A phenylalanine displayed on a helix marked the site addressed here, on the UDP-N-acetylglucosamine transferase subunit ALG13 from diatoms (Bacillariophyta). Variants of a 65-residue, three-helix minibinder were each compared with the best design so far, called the template. All structures and binding effects described here were computed, not measured.

Target sequence: MGRTLFVTVGTTLFDKLVLSTSSPEALQWMLANGFTRVIIQYGKGVEPSIPKDQAAGFEKIETYRFKPTLEDDMKAADMIISHAGAGTVMEAMRMEKHLVVVINTLLMDNHQAELANAMGSRKHIFVVKEPDDMQRFEIWDEFNTFTPIPYESGDNQDFPRIVDNLVGFGSKKDK

Starting binder sequence: ILEQLRKIAEGTGNAEVIDLFNRFEAAFKSYEKKKGSKEGFDKEALLQYEAGEFAVALKKWRAAQ

The two are predicted to dock like this:
Amino acid sequence: MGRTLFVTVGTTLFDKLVLSTSSPEALQWMLANGFTRVIIQYGKGVEPSIPKDQAAGFEKIETYRFKPTLEDDMKAADMIISHAGAGTVMEAMRMEKHLVVVINTLLMDNHQAELANAMGSRKHIFVVKEPDDMQRFEIWDEFNTFTPIPYESGDNQDFPRIVDNLVGFGSKKDK
Amino acid sequence: ILEQLRKIAEGTGNAEVIDLFNRFEAAFKSYEKKKGSKEGFDKEALLQYEAGEFAVALKKWRAAQ
Repeated sequence: MGRTLFVTVGTTLFDKLVLSTSSPEALQWMLANGFTRVIIQYGKGVEPSIPKDQAAGFEKIETYRFKPTLEDDMKAADMIISHAGAGTVMEAMRMEKHLVVVINTLLMDNHQAELANAMGSRKHIFVVKEPDDMQRFEIWDEFNTFTPIPYESGDNQDFPRIVDNLVGFGSKKDK
Repeated sequence: ILEQLRKIAEGTGNAEVIDLFNRFEAAFKSYEKKKGSKEGFDKEALLQYEAGEFAVALKKWRAAQ
């Protein structure tokens, strides 16, 4: 059974990522690496153009702007290539997915990259720091063979609960 | 609370635990500055992640003692 690749930009405009993942070269790479199903969610950007002859080797190619939720597509994916939106990143990590995050360096607000860079520094995810690096297929080979260090998941990892647990452990140590 | 946790982290003498505390502390201070704003959602997500990483590292260190 073939692999599923999910590309998502959330509600943002990130055409460099969409174009990089829908090019003839990207589609050839996907087939060569066992991806026979591709789902590209392009958000506020331009719908990608994928000619029928370039799609012929795939069991499924789906492109869409928005759905009510990304949950089903994320669950189906064997690999997710995503923008750095914190909500998408955290949801993918709660599902323990093989996540590749591409930083949109054209955004003036670098705060979106903070979570991705933190998780990338600890090898929980693969981070592509420049969108133009998606033109280098040795980078794709790297993130395809990357083995994520597991992120210890919890359904209820909110800040008040985490702090409560830390305070309980901390009280022992302070004495 | 941060002062209490800092003493615990430094008391371990473990470089990973101390580094993760420092990252958690930075995320917490950054979140406090931006809570209630548009940026607060991103800062809260970072804080939750860093707090979790520090907690896991401390738990693992304690279990190994």

## Design 1: Q48A

The Q48A variant was predicted to bind less strongly than the starting template. Gln48, on the binder's third helix, had rested against target Asp158 and Phe159, and with alanine there the binder could not be placed reliably. A methyl group was probably too short to reach that surface.

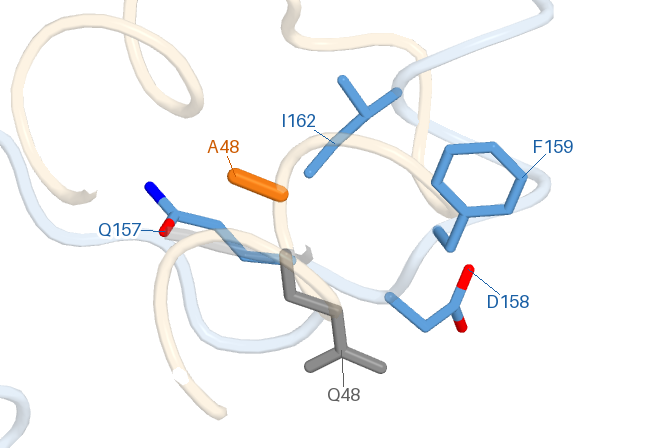
Q48A, overlaid on the template's pose, with the old side chain gray, the new one orange, and target residues including Asp158 and Phe159 blue. Each close-up shows one of several predicted models, with close polar atoms joined by dashes; the text follows the consensus of the predictions, so the two can differ.

## Design 2: W61Q

The W61Q variant kept its predicted affinity and was not adopted. Neither tryptophan nor glutamine, late in the third helix, made steady contact with the target, which may explain why losing so large a ring mattered little.

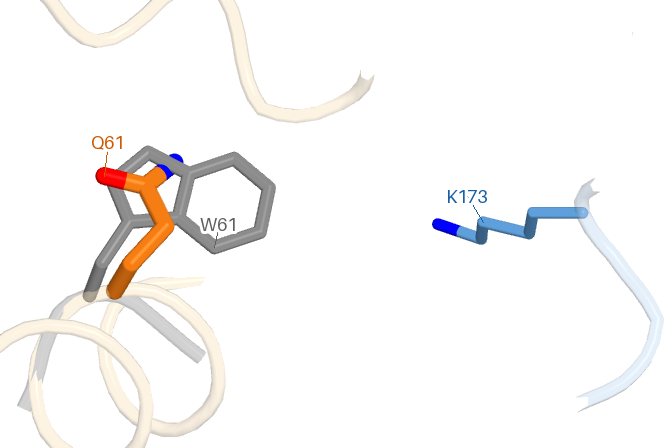
W61Q, shown with target Lys173.

## Design 3: K60Q

With K60Q in place, the modelled binder engaged the target about as well as the template, which was retained. Binder Lys60, on the third helix, had formed a salt bridge with target Glu152, whereas neutral glutamine only grazed it. The charge pair apparently contributed little, as is common where water competes for both partners.

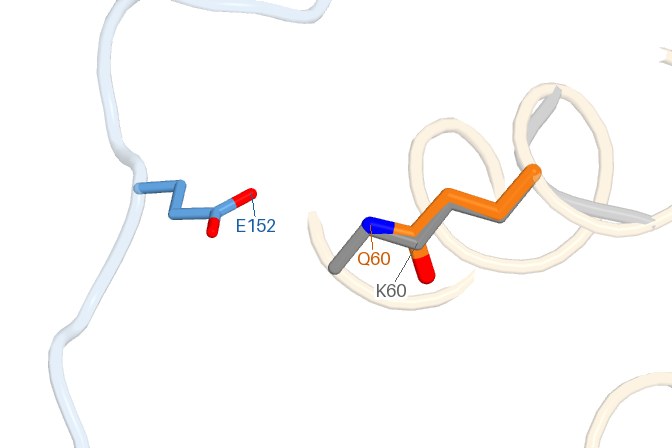
K60Q beside target Glu152, with the template overlaid on the new pose.

## Design 4: K60R

Predicted binding for K60R was about as strong as the template's, so lysine stayed. Arginine preserved the salt bridge to target Glu152. Since glutamine had also served, the position seemed tolerant of long polar side chains, charged or not.

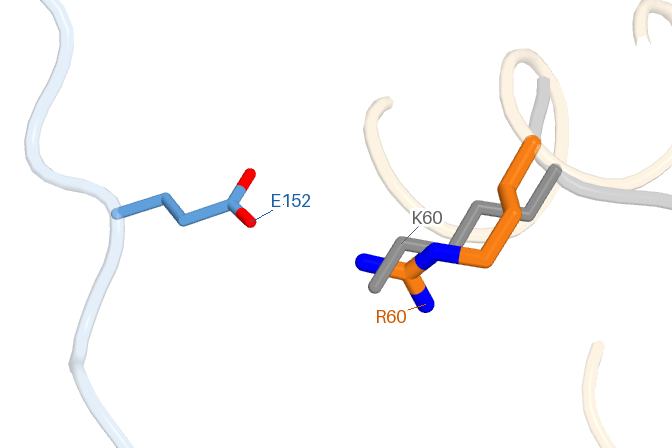
K60R beside target Glu152.

## Design 5: Q4Y+L5V

The Q4Y+L5V variant held its computed affinity and was not carried forward. On the binder's first helix, position 4 had no steady target contact with either residue, while shortening Leu5 to valine removed a contact with target Leu166. That contact looked dispensable, although neither substitution was tried alone.

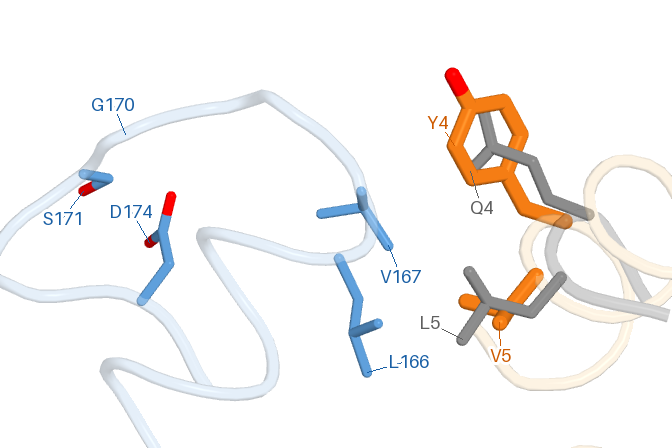
Q4Y+L5V, shown with target residues including Leu166 and Val167.

## Design 6: Q48L+V56A

With Q48L+V56A, the target was predicted to be engaged worse than by the template. Binder Gln48 had met target Asp158 and Phe159, and binder Val56 had met target Glu152, but the variant found no dependable pose. Both designs that replaced Gln48 fared worse, suggesting that its length and polar tip suited this spot, though V56A may have shared the blame.

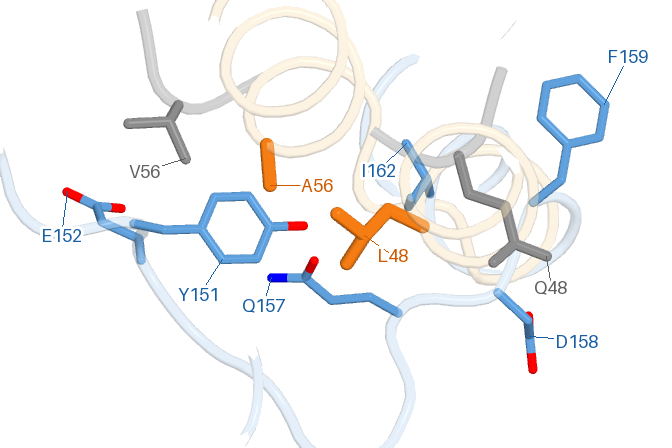
Q48L+V56A, overlaid on the template's pose, with target residues including Glu152, Asp158 and Phe159.

## Design 7: E39Y

The E39Y variant was predicted to bind more strongly and became the template. Glu39, early in the binder's third helix, had touched target His111 while holding its negative charge near target Asp109. Tyrosine lay against both residues and hydrogen-bonded to Asp109, and binder Phe41 gained a contact with target Ala86. Replacing a repelling charge with a neutral hydrogen-bond donor plausibly explained the improvement.

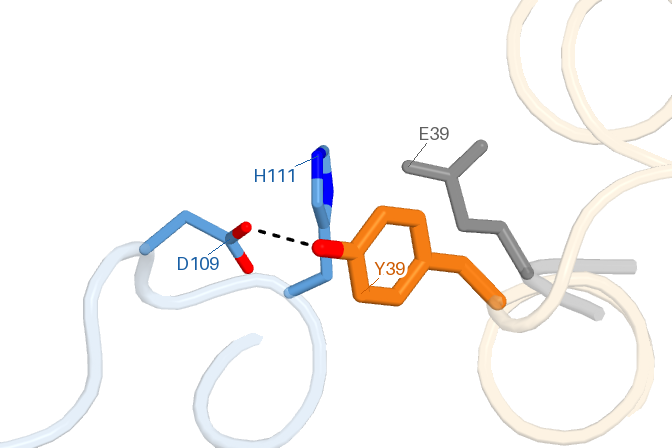
E39Y beside target Asp109 and His111.

## Design 8: F24R+F54I

The F24R+F54I variant lost a great deal of predicted affinity, and no reliable pose emerged. In the template, Phe54 on the third helix had leaned on target Leu166, while Phe24 on the second had no steady target contact. Removing both rings and adding a charge may have disturbed the binder's own core, but the two effects could not be separated.

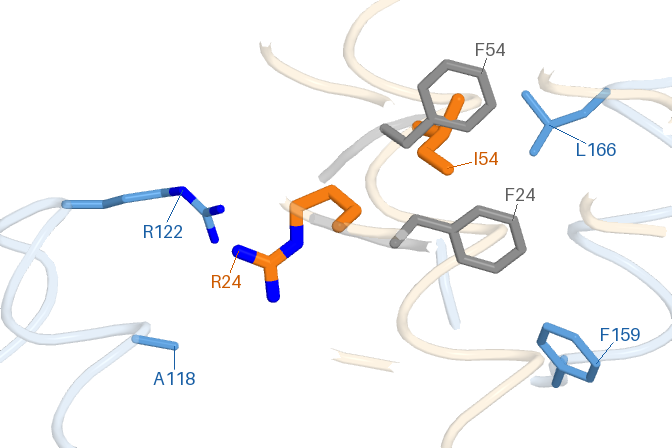
F24R+F54I, overlaid on the template's pose, with target Ala118, Arg122, Phe159 and Leu166.

## Design 9: K34Y

With K34Y in place, computed engagement of the target improved, and the substitution joined E39Y in the template. Lys34, on the binder's second helix, had only brushed target His111, whereas tyrosine settled against it. A flat, rigid ring probably offered the histidine a better surface than a flexible, charged chain.

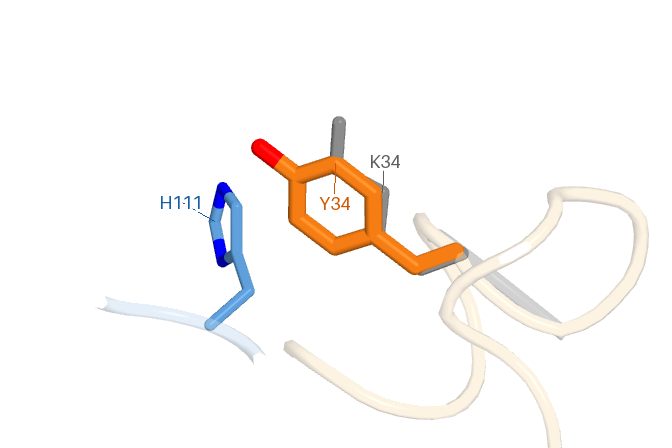
K34Y beside target His111, with the earlier binder overlaid on the new pose.

## Design 10: A45V

Binding of the A45V variant was predicted to be weaker than the template's. Ala45, on the binder's third helix, had sat lightly against target Ala86, Met90 and Leu115. Valine pressed on Ala86 and Met90, the pose shifted, and contacts appeared elsewhere with target Ser121 and Phe159. The branched side chain may have wedged the binder out of a better fit.

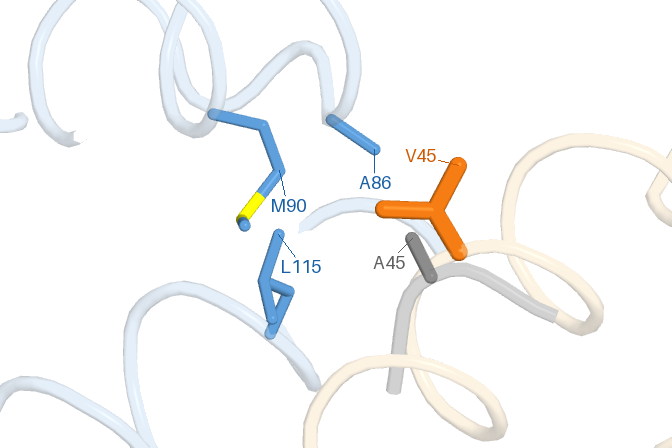
A45V among target Ala86, Met90 and Leu115.

## Design 11: F28I

The F28I variant lost computed affinity and was set aside. Phe28, on the second helix, had no steady target contact in this template, whereas both the new isoleucine and binder Phe24 reached target Phe159. These added contacts did not explain the loss.

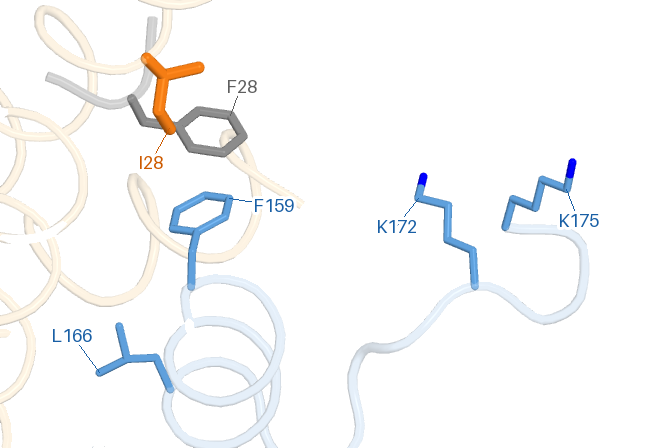
F28I, shown with target residues including Phe159 and Leu166.

## Design 12: A55T

With A55T, the modelled binder engaged the target less well than the template. Ala55, on the third helix, had skimmed target Ile162; threonine met target Leu166 instead, in a shifted pose with new contacts to target Phe159 and Val167. As at binder position 45, a branched residue may have been too bulky, and threonine also suits helices less well than alanine.

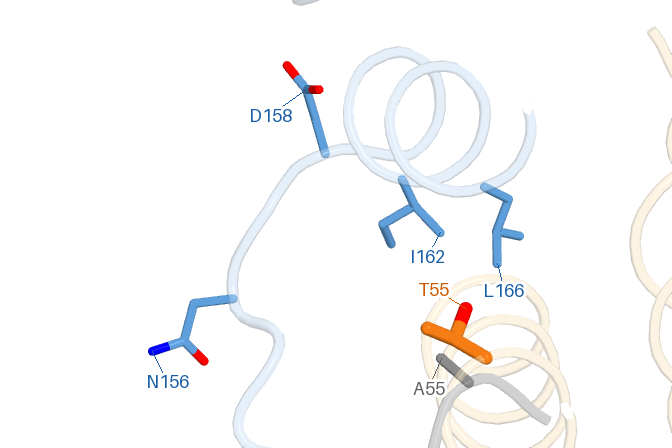
A55T, shown with target residues including Ile162 and Leu166.

## Design 13: Y39T+E50G

The Y39T+E50G variant was predicted to bind far less strongly than the template and could not be placed with confidence. Binder Tyr39 had hydrogen-bonded to target Asp109 and covered His111 and Gln112, while binder Glu50 had scarcely reached target Ala118. Losing the ring, loosening the third helix with glycine, or both could have been responsible.

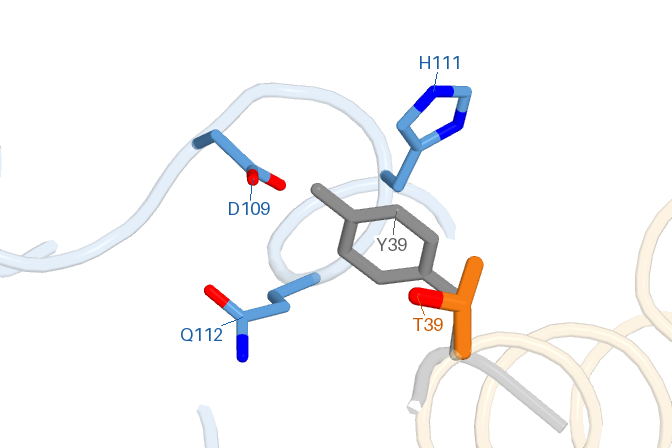
Y39T, overlaid on the template's pose, with target Asp109, His111 and Gln112.

## Design 14: R23H+G52N

The R23H+G52N variant gained predicted affinity, and both substitutions entered the template. Arg23, on the binder's second helix, had held a positive charge near target Arg122, which the largely neutral histidine only brushed. Gly52, on the third helix, had made glancing contact with target Asn156 and Phe159. In a shifted pose, asparagine hydrogen-bonded to target Tyr151 and the backbone of Glu152 and Gly154. Either reduced repulsion or this new hold on the loop could have helped, as neither was tested alone.

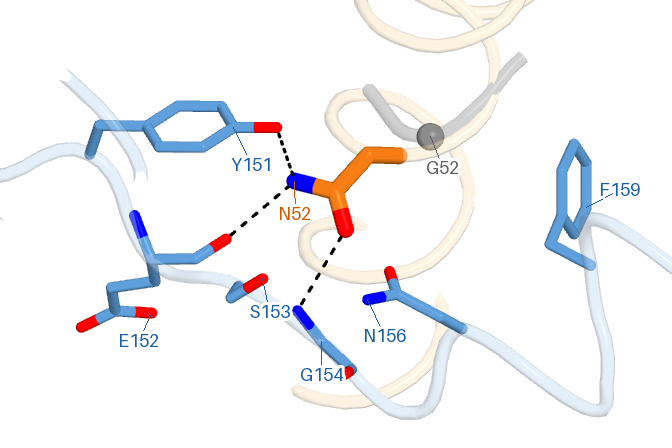
G52N beside target residues including Tyr151, Glu152 and Gly154.

## Design 15: Y39R

With Y39R in place, predicted engagement fell below the template's. Arginine formed a salt bridge with target Asp109 and a hydrogen bond to His111, but lacked tyrosine's contact with Gln112, and binder Phe41 lost target Ala86. This patch seemed to value the ring's fit above a complementary charge.

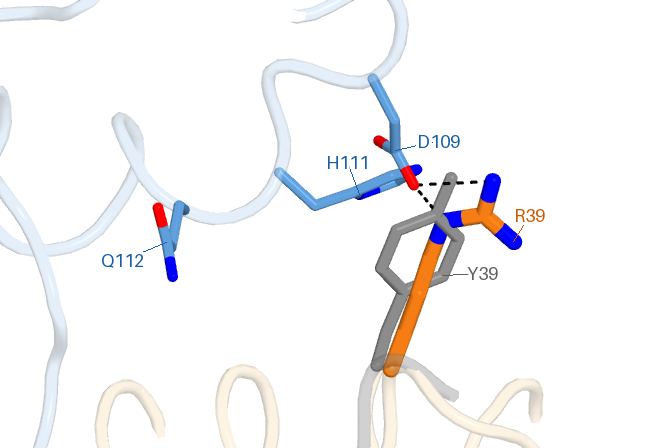
Y39R beside target Asp109, His111 and Gln112.

## Design 16: F24W

The F24W variant was expected to bind about as strongly as the template and was not adopted. Binder Phe24 now rested on target Val163, whereas tryptophan only grazed target Phe159. Any large aromatic residue may have sufficed here, consistent with a role in supporting the binder's fold.

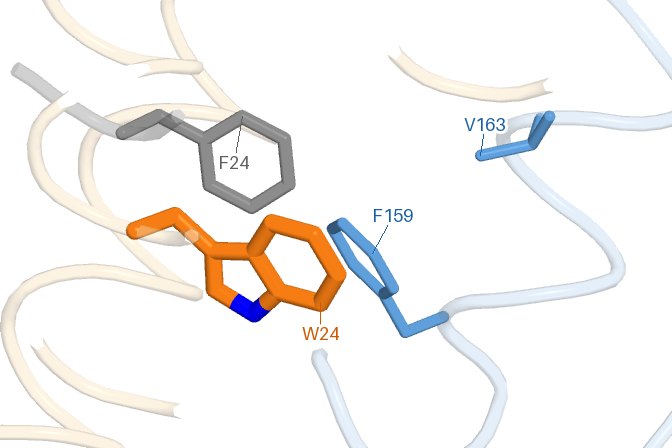
F24W, shown with target Phe159 and Val163.

## Design 17: L46G

The L46G variant lost affinity in the prediction. Leu46, on the binder's third helix, had lain across target Glu114 and Leu115, and glycine kept only a faint contact with Leu115. Lost hydrophobic burial and a more flexible helix were both likely costs.

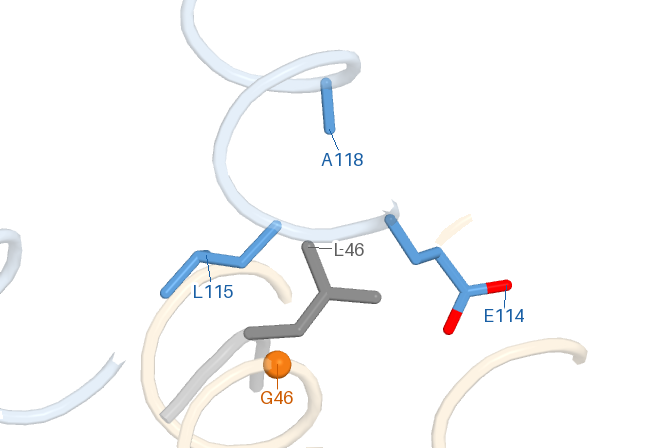
L46G beside target Glu114, Leu115 and Ala118.

## Design 18: Y49L

With Y49L, modelled engagement was poorer than the template's. Tyr49, on the binder's third helix, had nestled among target Met90, Leu115, Ala118, Met119, Arg122, His124 and Tyr151, hydrogen-bonding to Arg122. Leucine no longer reached Met90, Arg122 or His124. Binder Leu46 also lost target Leu115, and binder Glu53 lost its salt bridge to Arg122. The pocket apparently needed tyrosine's reach, its hydroxyl, or both.

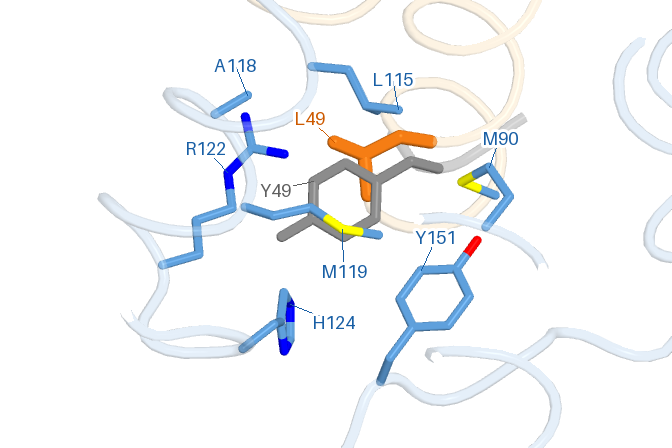
Y49L among target residues including Met90, Leu115, Arg122, His124 and Tyr151.

## What the predictions favored

The best design was design 14, carrying R23H+K34Y+E39Y+G52N. It was predicted to bind far better than the starting binder, with a confidently modelled interface.

Final binder sequence: ILEQLRKIAEGTGNAEVIDLFNHFEAAFKSYEKYKGSKYGFDKEALLQYEANEFAVALKKWRAAQ

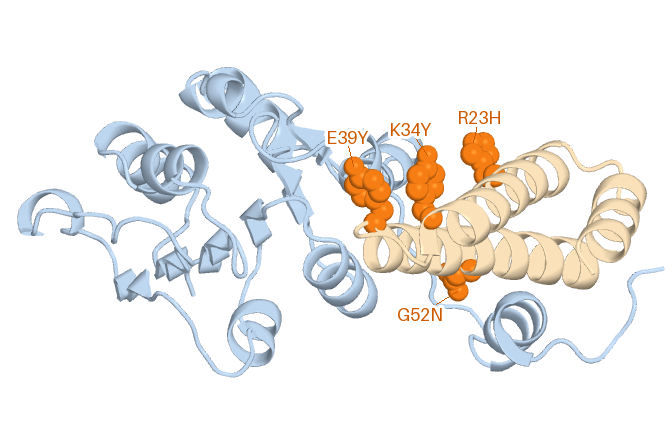
The final complex, with the target pale blue, the binder pale orange, and side chains differing from the start as orange spheres.

The binder's third helix carried most of the interface. The predictions favored tyrosine at position 49, filling the pocket beside target Arg122, and leucine at 46 against target Leu115. They also favored tyrosines at 34 and 39 around target His111. Asparagine at 52, bonding to the target's Tyr151 loop, was favored together with histidine at 23. Binder Phe54 and Ala55 covered target Phe159, and Gln48 seemed worth keeping, although it made no steady contact in the final pose.

The predictions argued against placing like charges near target Asp109 and possibly Arg122, putting branched residues at binder positions 45 and 55, or introducing glycine along the third helix's contact face. They also disfavored replacing binder Phe28, or Phe24 and Phe54 together, with the nonaromatic residues tried. Positions 4, 5, 60 and 61 tolerated change. Added contacts alone were a poor guide, since several variants gained them while losing predicted affinity.